# A nanobody against an insect EF-hand protein

A tryptophan on one of the target's helices, right beside an arginine, gives a binder a broad aromatic surface to work with. The target is an EF-hand domain-containing protein from Neoptera, possibly a single domain of it, and the binder is a nanobody. Every structure and every change in binding described here is a computer prediction, not an experimental observation.

Target sequence: MRQTDVWRSCNKIRAAVFRTGVDLRRWLQPLDPRRTGLLSESQFVSVLAGPLRAAVALSADEIAQLADYFRAADGRVLYQQLCELIHGQSIVLHTF

Starting nanobody: EVQLVESGGGLVQAGGSLRLSCVASGITLSNKILAWYRQPPGNERDWVATIDREILLYADSVKGRFTVSRDNAKNTLYLQMNSLEPEDTATYYCWDLSNRIWGQGTLVTVSS

Backbone model:
């Protein structure tokens, strides 16, 4: 159910990356200086709803759905997994 | 030791222009994600524009009127504001996302 909505939001982000050259890692990693792969939800939302909203054009609901999908057990957001999905060679089947 | 200092604010009539400057010391701006925010009187800080290398992003309310730029040789971030409206009245802050620091702000007042 929510996976379909997340897939649509990720495609919006991928299109924005193609169009603008934005690199989410450059925007999110500075908020995680200890390199845990996690951000608080407020940190995650503030970047996507603030300075990146002009590029990715996600609604508040779409951003909340992404945060929920990538939510860790402690309530923080696994932003590194989102970044890998958008930018990395995160080929699910490890295709070569 | 690390500072961002905004300047160039002032009183201007609607339809006018201003250029704001943000000079950095103690850090180099050339490889940073930098932004302008503004805080209207009695309201929260709101995002205005961002520069990330050659990528320029603008809030809808300022798109086409404001231009963000960076002069690496002067270690300075600029905001060129044209066709100013009374709703642009605010204290303007520069922000360095990479180092998570704010400037002190410069007041812009746009009179009708």
């Amino acid at each position: 159910m929510r996976q379909t909505d997340v897939w649509r939001s990720c495609n919006k982000i991928r299109a924005a990356v193609f169009r603008t050259g934005v690199d989410l890692r450059r925007w999110l990693q500075p908020l995680d200086p200890r390199r845990t792969g996690l951000l608080s939800e407020s940190q995650f939302v503030s970047v996507l709803a603030g300075p990146l909203r002009a590029a990715v054009a996600l609604s508040a609901d779409e951003i909340a759905q992404l945060a929920d999908y990538f939510r860790a057990a402690d309530g923080r957001v696994l932003y590194q997994q989102l970044c890998e999905l958008i930018h990395g060679q995160s080929i699910v089947l490890h295709t070569f | 030791e690390v500072q961002l200092v905004e300047s160039g604010g002032g009183l201007v009539q609607a339809g006018g222009s201003l250029r704001l400057s943000c000079v950095a010391s103690g850090i180099t701006l050339s490889n940073k994600i930098l932004a302008w925010y503004r805080q209207p009187p009695g309201n929260e800080r709101d995002w205005v524009a961002t520069i990330d290398r050659e990528i320029l992003l603008y809030a809808d309310s300022v798109k086409g009127r404001f231009t963000v730029s960076r002069d690496n040789a002067k270690n300075t971030l600029y905001l060129q504001m044209n066709s100013l409206e009374p709703e642009d009245t605010a204290t303007y802050y520069c922000w360095d996302l990479s180092n998570r620091i704010w400037g002190q702000g410069t007041l812009v007042t746009v009179s009708s």

Residues are numbered sequentially along each chain, not by an antibody scheme. The tryptophan is the target's W27, and the nanobody surrounds it with I33 from CDR1, T50, D52 and L57 from CDR2, and L97 from CDR3. The neighbouring target R26 forms a salt bridge with binder D52. Binder I55 covers target T20, G21 and V22, while the framework residue W47 lies across target G50, P51, R53 and A54. Both chains have an R53, so ownership matters.

Each round makes one substitution in the nanobody and compares it with the baseline, the best design up to that point.

## Behind CDR1

What happens in the opening round, with L to F at position 34?

Prediction: The modelled interface improves, and F34 joins the baseline. Neither side chain at this CDR1 position keeps a steady contact with the target. The gains appear in CDR2, where T50 forms a hydrogen bond to the backbone of target P51 and L57 rests against target L52. Position 34 typically faces into a nanobody's core, so the larger ring may work indirectly, by adjusting how the loops are presented.

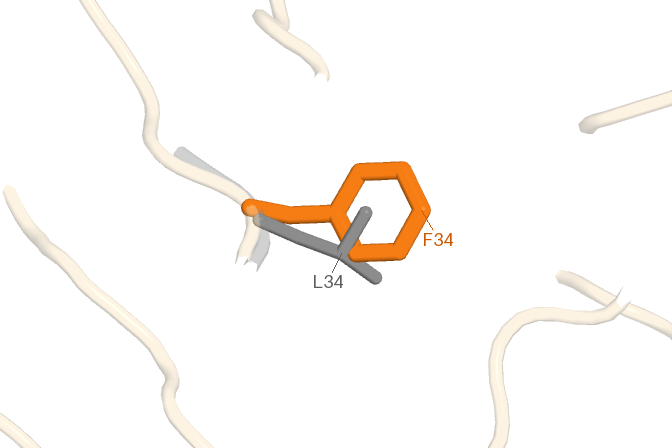
L to F at position 34, with the old side chain gray and the new one orange; target residues, blue in these close-ups, are too distant to be drawn here. Each close-up shows one of several predicted models, with close polar atoms joined by dashes; the text follows the consensus of the predictions, so the two can differ.

## The rim of the site, in CDR2 and CDR3

How does the design respond to I to Y at position 55?

Prediction: The substitution is expected to reduce affinity sharply, and I55 stays. In the baseline this CDR2 isoleucine sits against target G21 and V22, whereas the tyrosine variant has no reliable binding pose. Glycine lets a partner come close to the backbone, and a long ring with a polar tip may fit that surface poorly.

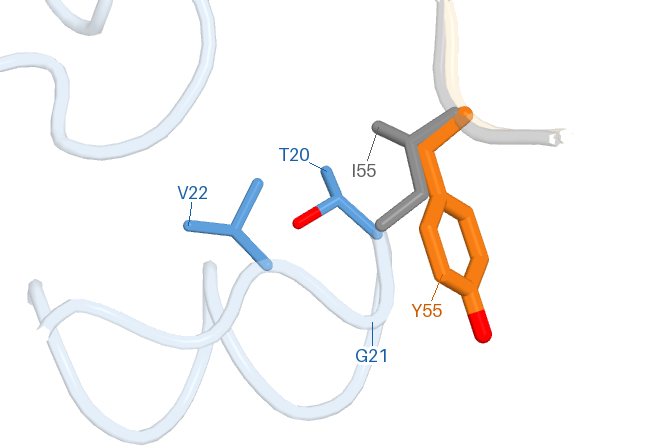
I to Y at position 55, overlaid on the baseline pose, with target T20, G21 and V22.

What does L to N at position 97 do in CDR3?

Prediction: It is predicted to be severely damaging, so L97 is kept. The leucine lies against target W27 and P30, both of which offer nonpolar rings. With asparagine, the nanobody can no longer be placed with confidence. An amide is similar in size but costlier to remove from water, which may be more than this baseline can absorb.

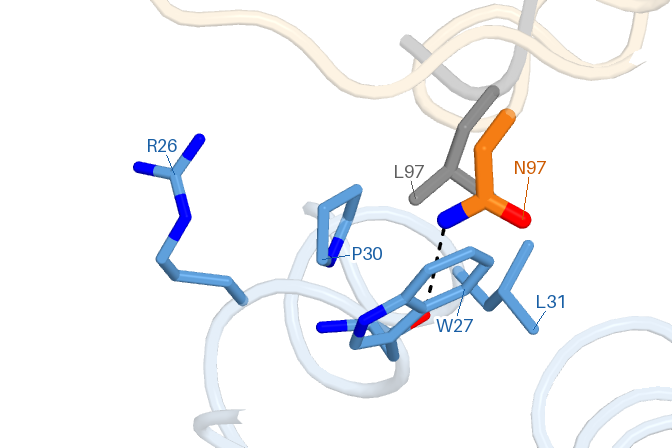
L to N at position 97, with target R26, W27, P30 and L31.

## Around the target's W27

What follows from T to S at position 50, which removes a methyl group from CDR2?

Prediction: The substitution is expected to enhance affinity, and S50 is carried forward with F34. Threonine touches target W27 and hydrogen-bonds to the backbone of target P51; serine keeps only the contact with W27. Binder D52 now leans against target R26 but gives up its hydrogen bond to W27. Target R53 loses its salt bridge with binder D46 and its contact with binder W47.

These changes do not readily explain an improvement. One possibility is that space beside the tryptophan is tight, and the smaller side chain lets the surfaces settle together more comfortably.

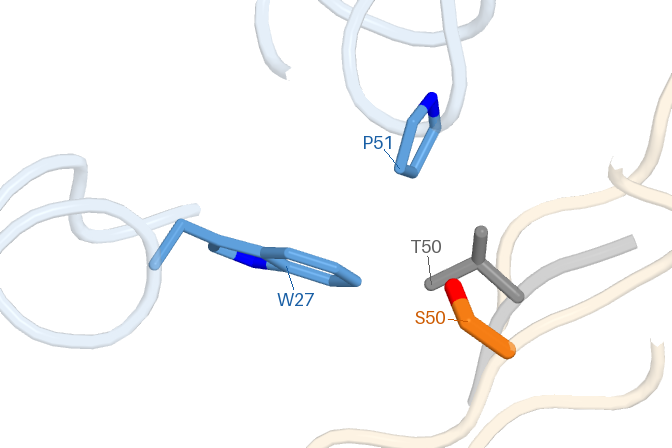
T to S at position 50, with target W27 and P51.

With S50 in place, what comes of L to N at position 97?

Prediction: This time it is predicted to be tolerated, with no clear gain, and the baseline keeps L97. Asparagine gives up the leucine's contact with target P30, but still touches W27 and hydrogen-bonds to the target backbone at R26 and W27. Binder R100 also reaches target P33.

The new hydrogen bonds plausibly repay the lost nonpolar contact. The two asparagine variants differ only at position 50, so the predicted cost of a substitution can depend heavily on the rest of the design.

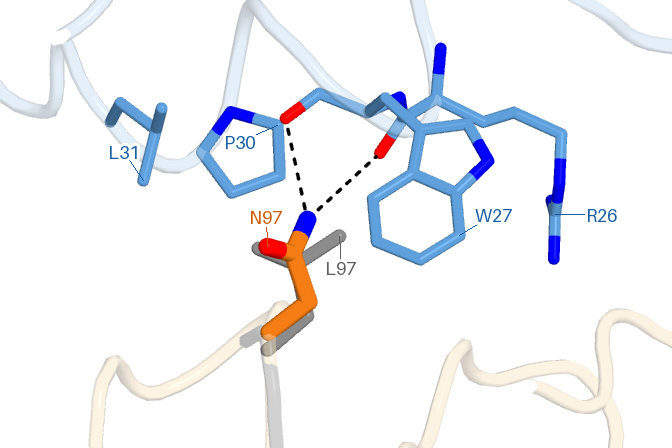
L to N at position 97 in the S50 design, with target R26, W27, P30 and L31.

Does I to M at position 33 make a difference in CDR1?

Prediction: The modelled interface is about as good as before, and I33 remains. Methionine covers target R26 and W27 just as isoleucine does, presumably because either nonpolar chain can do the job. Binder D46 and W47 regain their contacts with target R53, and S50 hydrogen-bonds to the backbone of target P51. These additions bring no overall benefit, a reminder that more contacts need not mean a better design.

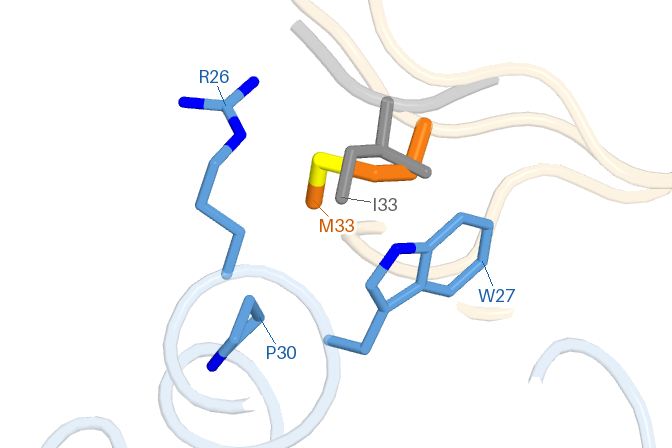
I to M at position 33, with target R26, W27 and P30.

And what about I to R at position 33?

Prediction: The modelled interface deteriorates badly, and the substitution is dropped. Isoleucine's contacts with target R26 and W27 give way to a complex with no dependable arrangement. Arginine can stack on tryptophan, but here it would also bring a positive charge up against R26. Since the long, neutral methionine is accepted, charge is a likelier culprit than length alone.

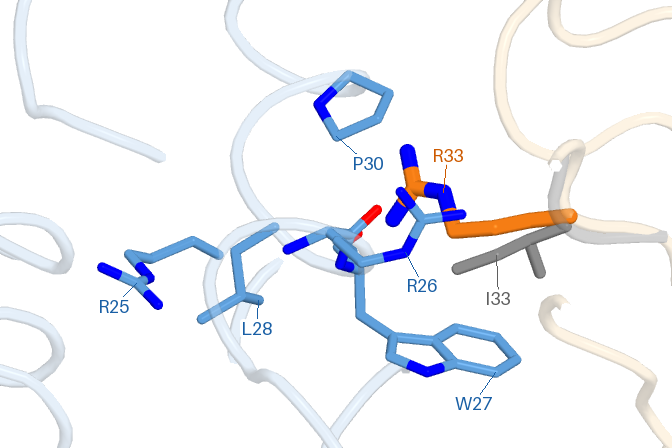
I to R at position 33, overlaid on the baseline pose, with target R26, W27 and their neighbours.

## CDR2 along the stretch from G21 to R26

How does I to A at position 55 fare?

Prediction: A large loss of affinity is expected, so I55 stays. Alanine removes most of the side chain that covers target G21 and V22, and no convincing pose emerges. Taken with the tyrosine result, this suggests a need for a medium-sized nonpolar group that reaches the target loop without crowding it.

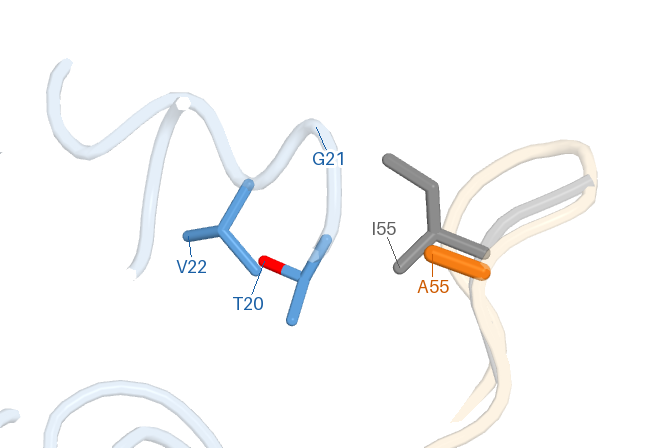
I to A at position 55, with target T20, G21 and V22.

What is the effect of D to N at position 52?

Prediction: It is predicted to be highly damaging, and D52 is retained. The aspartate lies against target R26 and forms a salt bridge with it, while the asparagine variant has no trustworthy placement. The two residues have nearly the same shape, which points to the negative charge as the important feature.

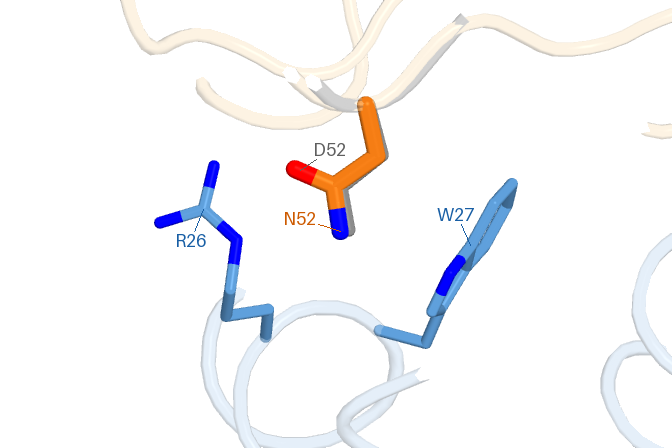
D to N at position 52, overlaid on the baseline pose, with target R26 and W27.

Next door, what does R to S at position 53 bring?

Prediction: The modelled interface deteriorates, and the baseline keeps its arginine. Binder R53 rests against target R26 despite their like charges. Serine removes that repulsion but only grazes R26, and binder D52 stops packing against R26 as well. The lost contact may outweigh the electrostatic relief in this variant, though that need not hold for every small residue.

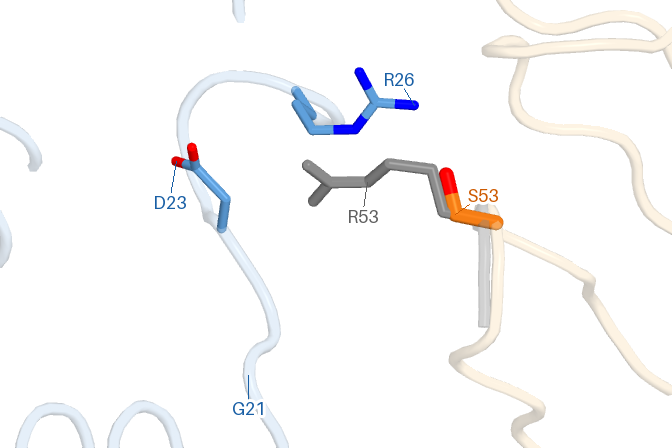
R to S at position 53, with target G21, D23 and R26.

## CDR2 facing W27 and P51

What happens with S to Y at position 50?

Prediction: The substitution is expected to reduce affinity greatly and is not kept. Serine touches target W27, but with tyrosine the complex has no well-defined pose. Pairing two aromatic rings requires room, and there is probably too little between target W27 and P51.

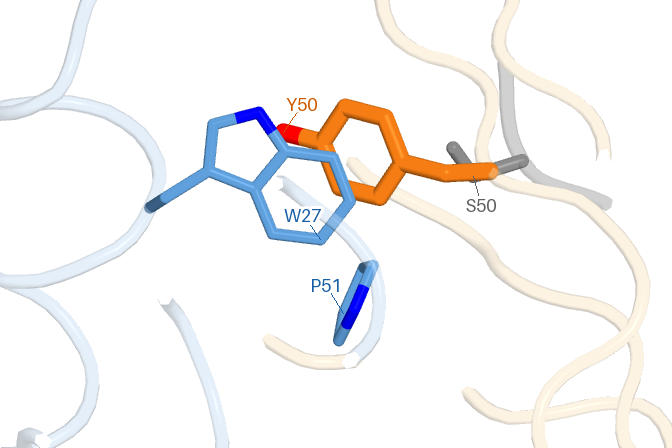
S to Y at position 50, overlaid on the baseline pose, with target W27 and P51.

How does a flexible side chain do, with S to K at position 50?

Prediction: This too is predicted to be very damaging, leaving S50 in place. The serine's contact with target W27 is replaced by no credible binding arrangement. Lysine would have to fit a long chain and a charge into largely nonpolar surroundings. Serine outperforms threonine, tyrosine and lysine here, consistent with a tight limit on size.

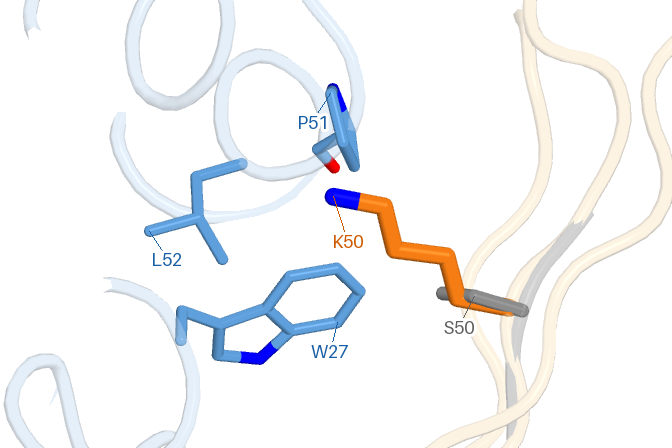
S to K at position 50, overlaid on the baseline pose, with target W27, P51 and L52.

## Beside the target's R26

What does R to G at position 53 do?

Prediction: It is predicted to be tolerated, without displacing the baseline. Glycine makes only glancing contact with target R26, where arginine lies firmly against it. Binder N31 loses its backbone hydrogen bond to R26, and D52 loses its packing there but regains a hydrogen bond to target W27.

The contacts do not fully explain why glycine does better than serine. Its backbone freedom may let the CDR2 turn adjust and compensate.

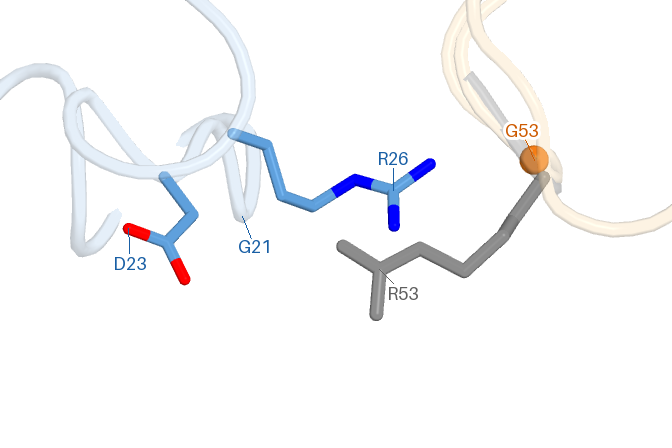
R to G at position 53, with target G21, D23 and R26.

Does R to Y at position 53 change the picture?

Prediction: Expected affinity is essentially unchanged, and the arginine stays. Tyrosine preserves the contact with target R26 while removing the like charge. That this brings no clear gain suggests the repulsion is a minor cost, perhaps eased by the adjacent binder D52.

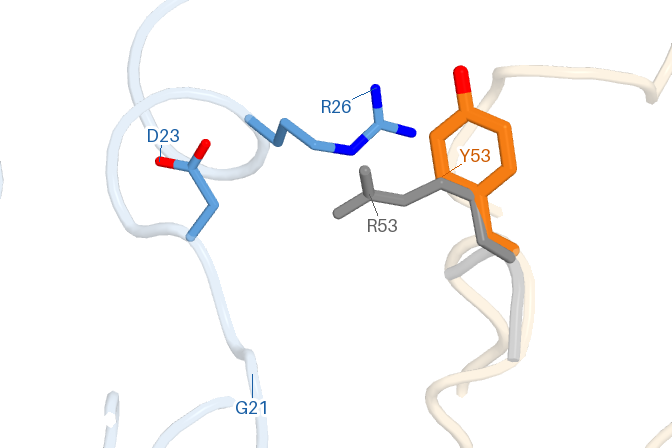
R to Y at position 53, with target G21, D23 and R26.

## CDR2 from its far end to its turn

What comes of Y to H at position 58?

Prediction: It is predicted to be advantageous, and H58 joins F34 and S50 in the baseline. Both tyrosine and histidine merely brush target A54. The new contact is in CDR3, where R100 meets target P33, but that also appears with N97 without an overall gain. The contacts therefore leave the benefit unexplained, and an indirect effect on the nanobody's shape is possible.

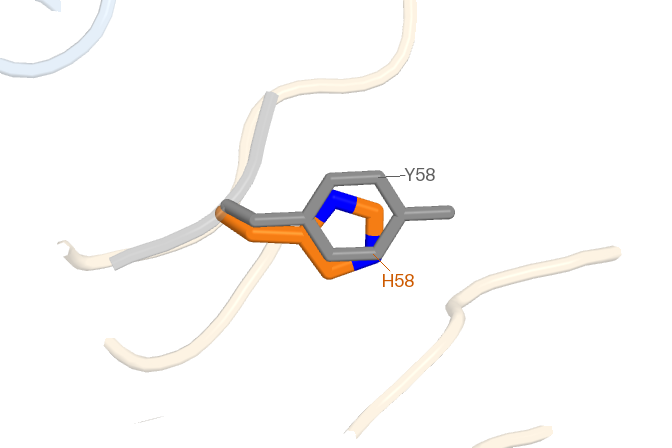
Y to H at position 58, with no target residue near enough to be drawn.

How does the design take D to Y at position 52?

Prediction: The modelled interface deteriorates severely, so D52 remains. Aspartate supplies both close contact and a salt bridge to target R26, and the tyrosine variant cannot be positioned reliably. Like asparagine, tyrosine lacks the negative charge, and its bulk may add to the problem.

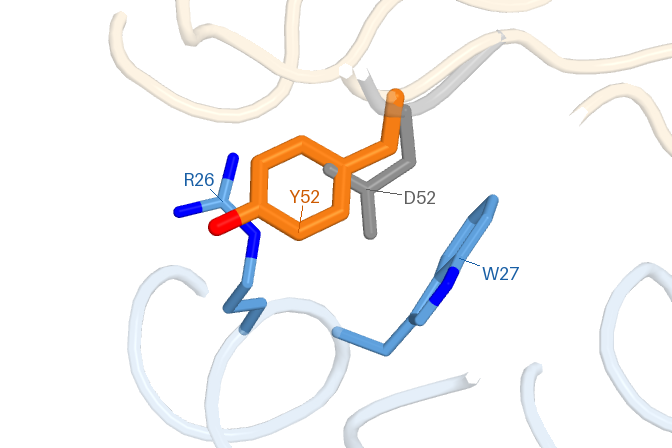
D to Y at position 52, overlaid on the baseline pose, with target R26 and W27.

## The resulting interface

The best design overall carries F34, S50 and H58. Its interface is modelled with confidence, and it is predicted to bind far better than the starting nanobody.

Final nanobody: EVQLVESGGGLVQAGGSLRLSCVASGITLSNKIFAWYRQPPGNERDWVASIDREILLHADSVKGRFTVSRDNAKNTLYLQMNSLEPEDTATYYCWDLSNRIWGQGTLVTVSS

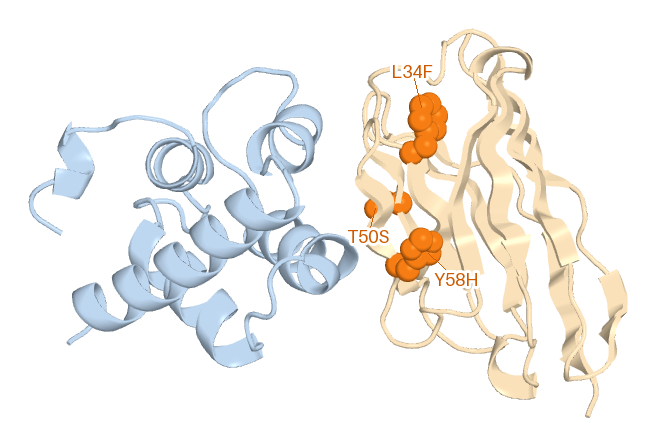
The whole final complex, with the target pale blue, the binder pale orange and the side chains that differ from the start as orange spheres.

The predictions favor a binder built around the target's R26 and W27. They call for a negative charge at binder position 52, a neutral, nonpolar chain such as isoleucine or methionine at 33, and a small serine at 50. Isoleucine at 55 is the preferred cover for target G21 and V22.

Around this centre, leucine at 97 meets target W27, P30 and L31, with asparagine an acceptable alternative in the S50 design. Position 53 accepts arginine, tyrosine or glycine, but does worse with serine. F34 and H58 are favored despite little or no direct contact. Binder N31, W47, L57 and R100 complete the modelled interface, although their alternatives are untested.

The predictions argue against removing the charge at 52, adding a positive one at 33, crowding position 50 with a long or aromatic side chain, and making 55 either tiny or bulky.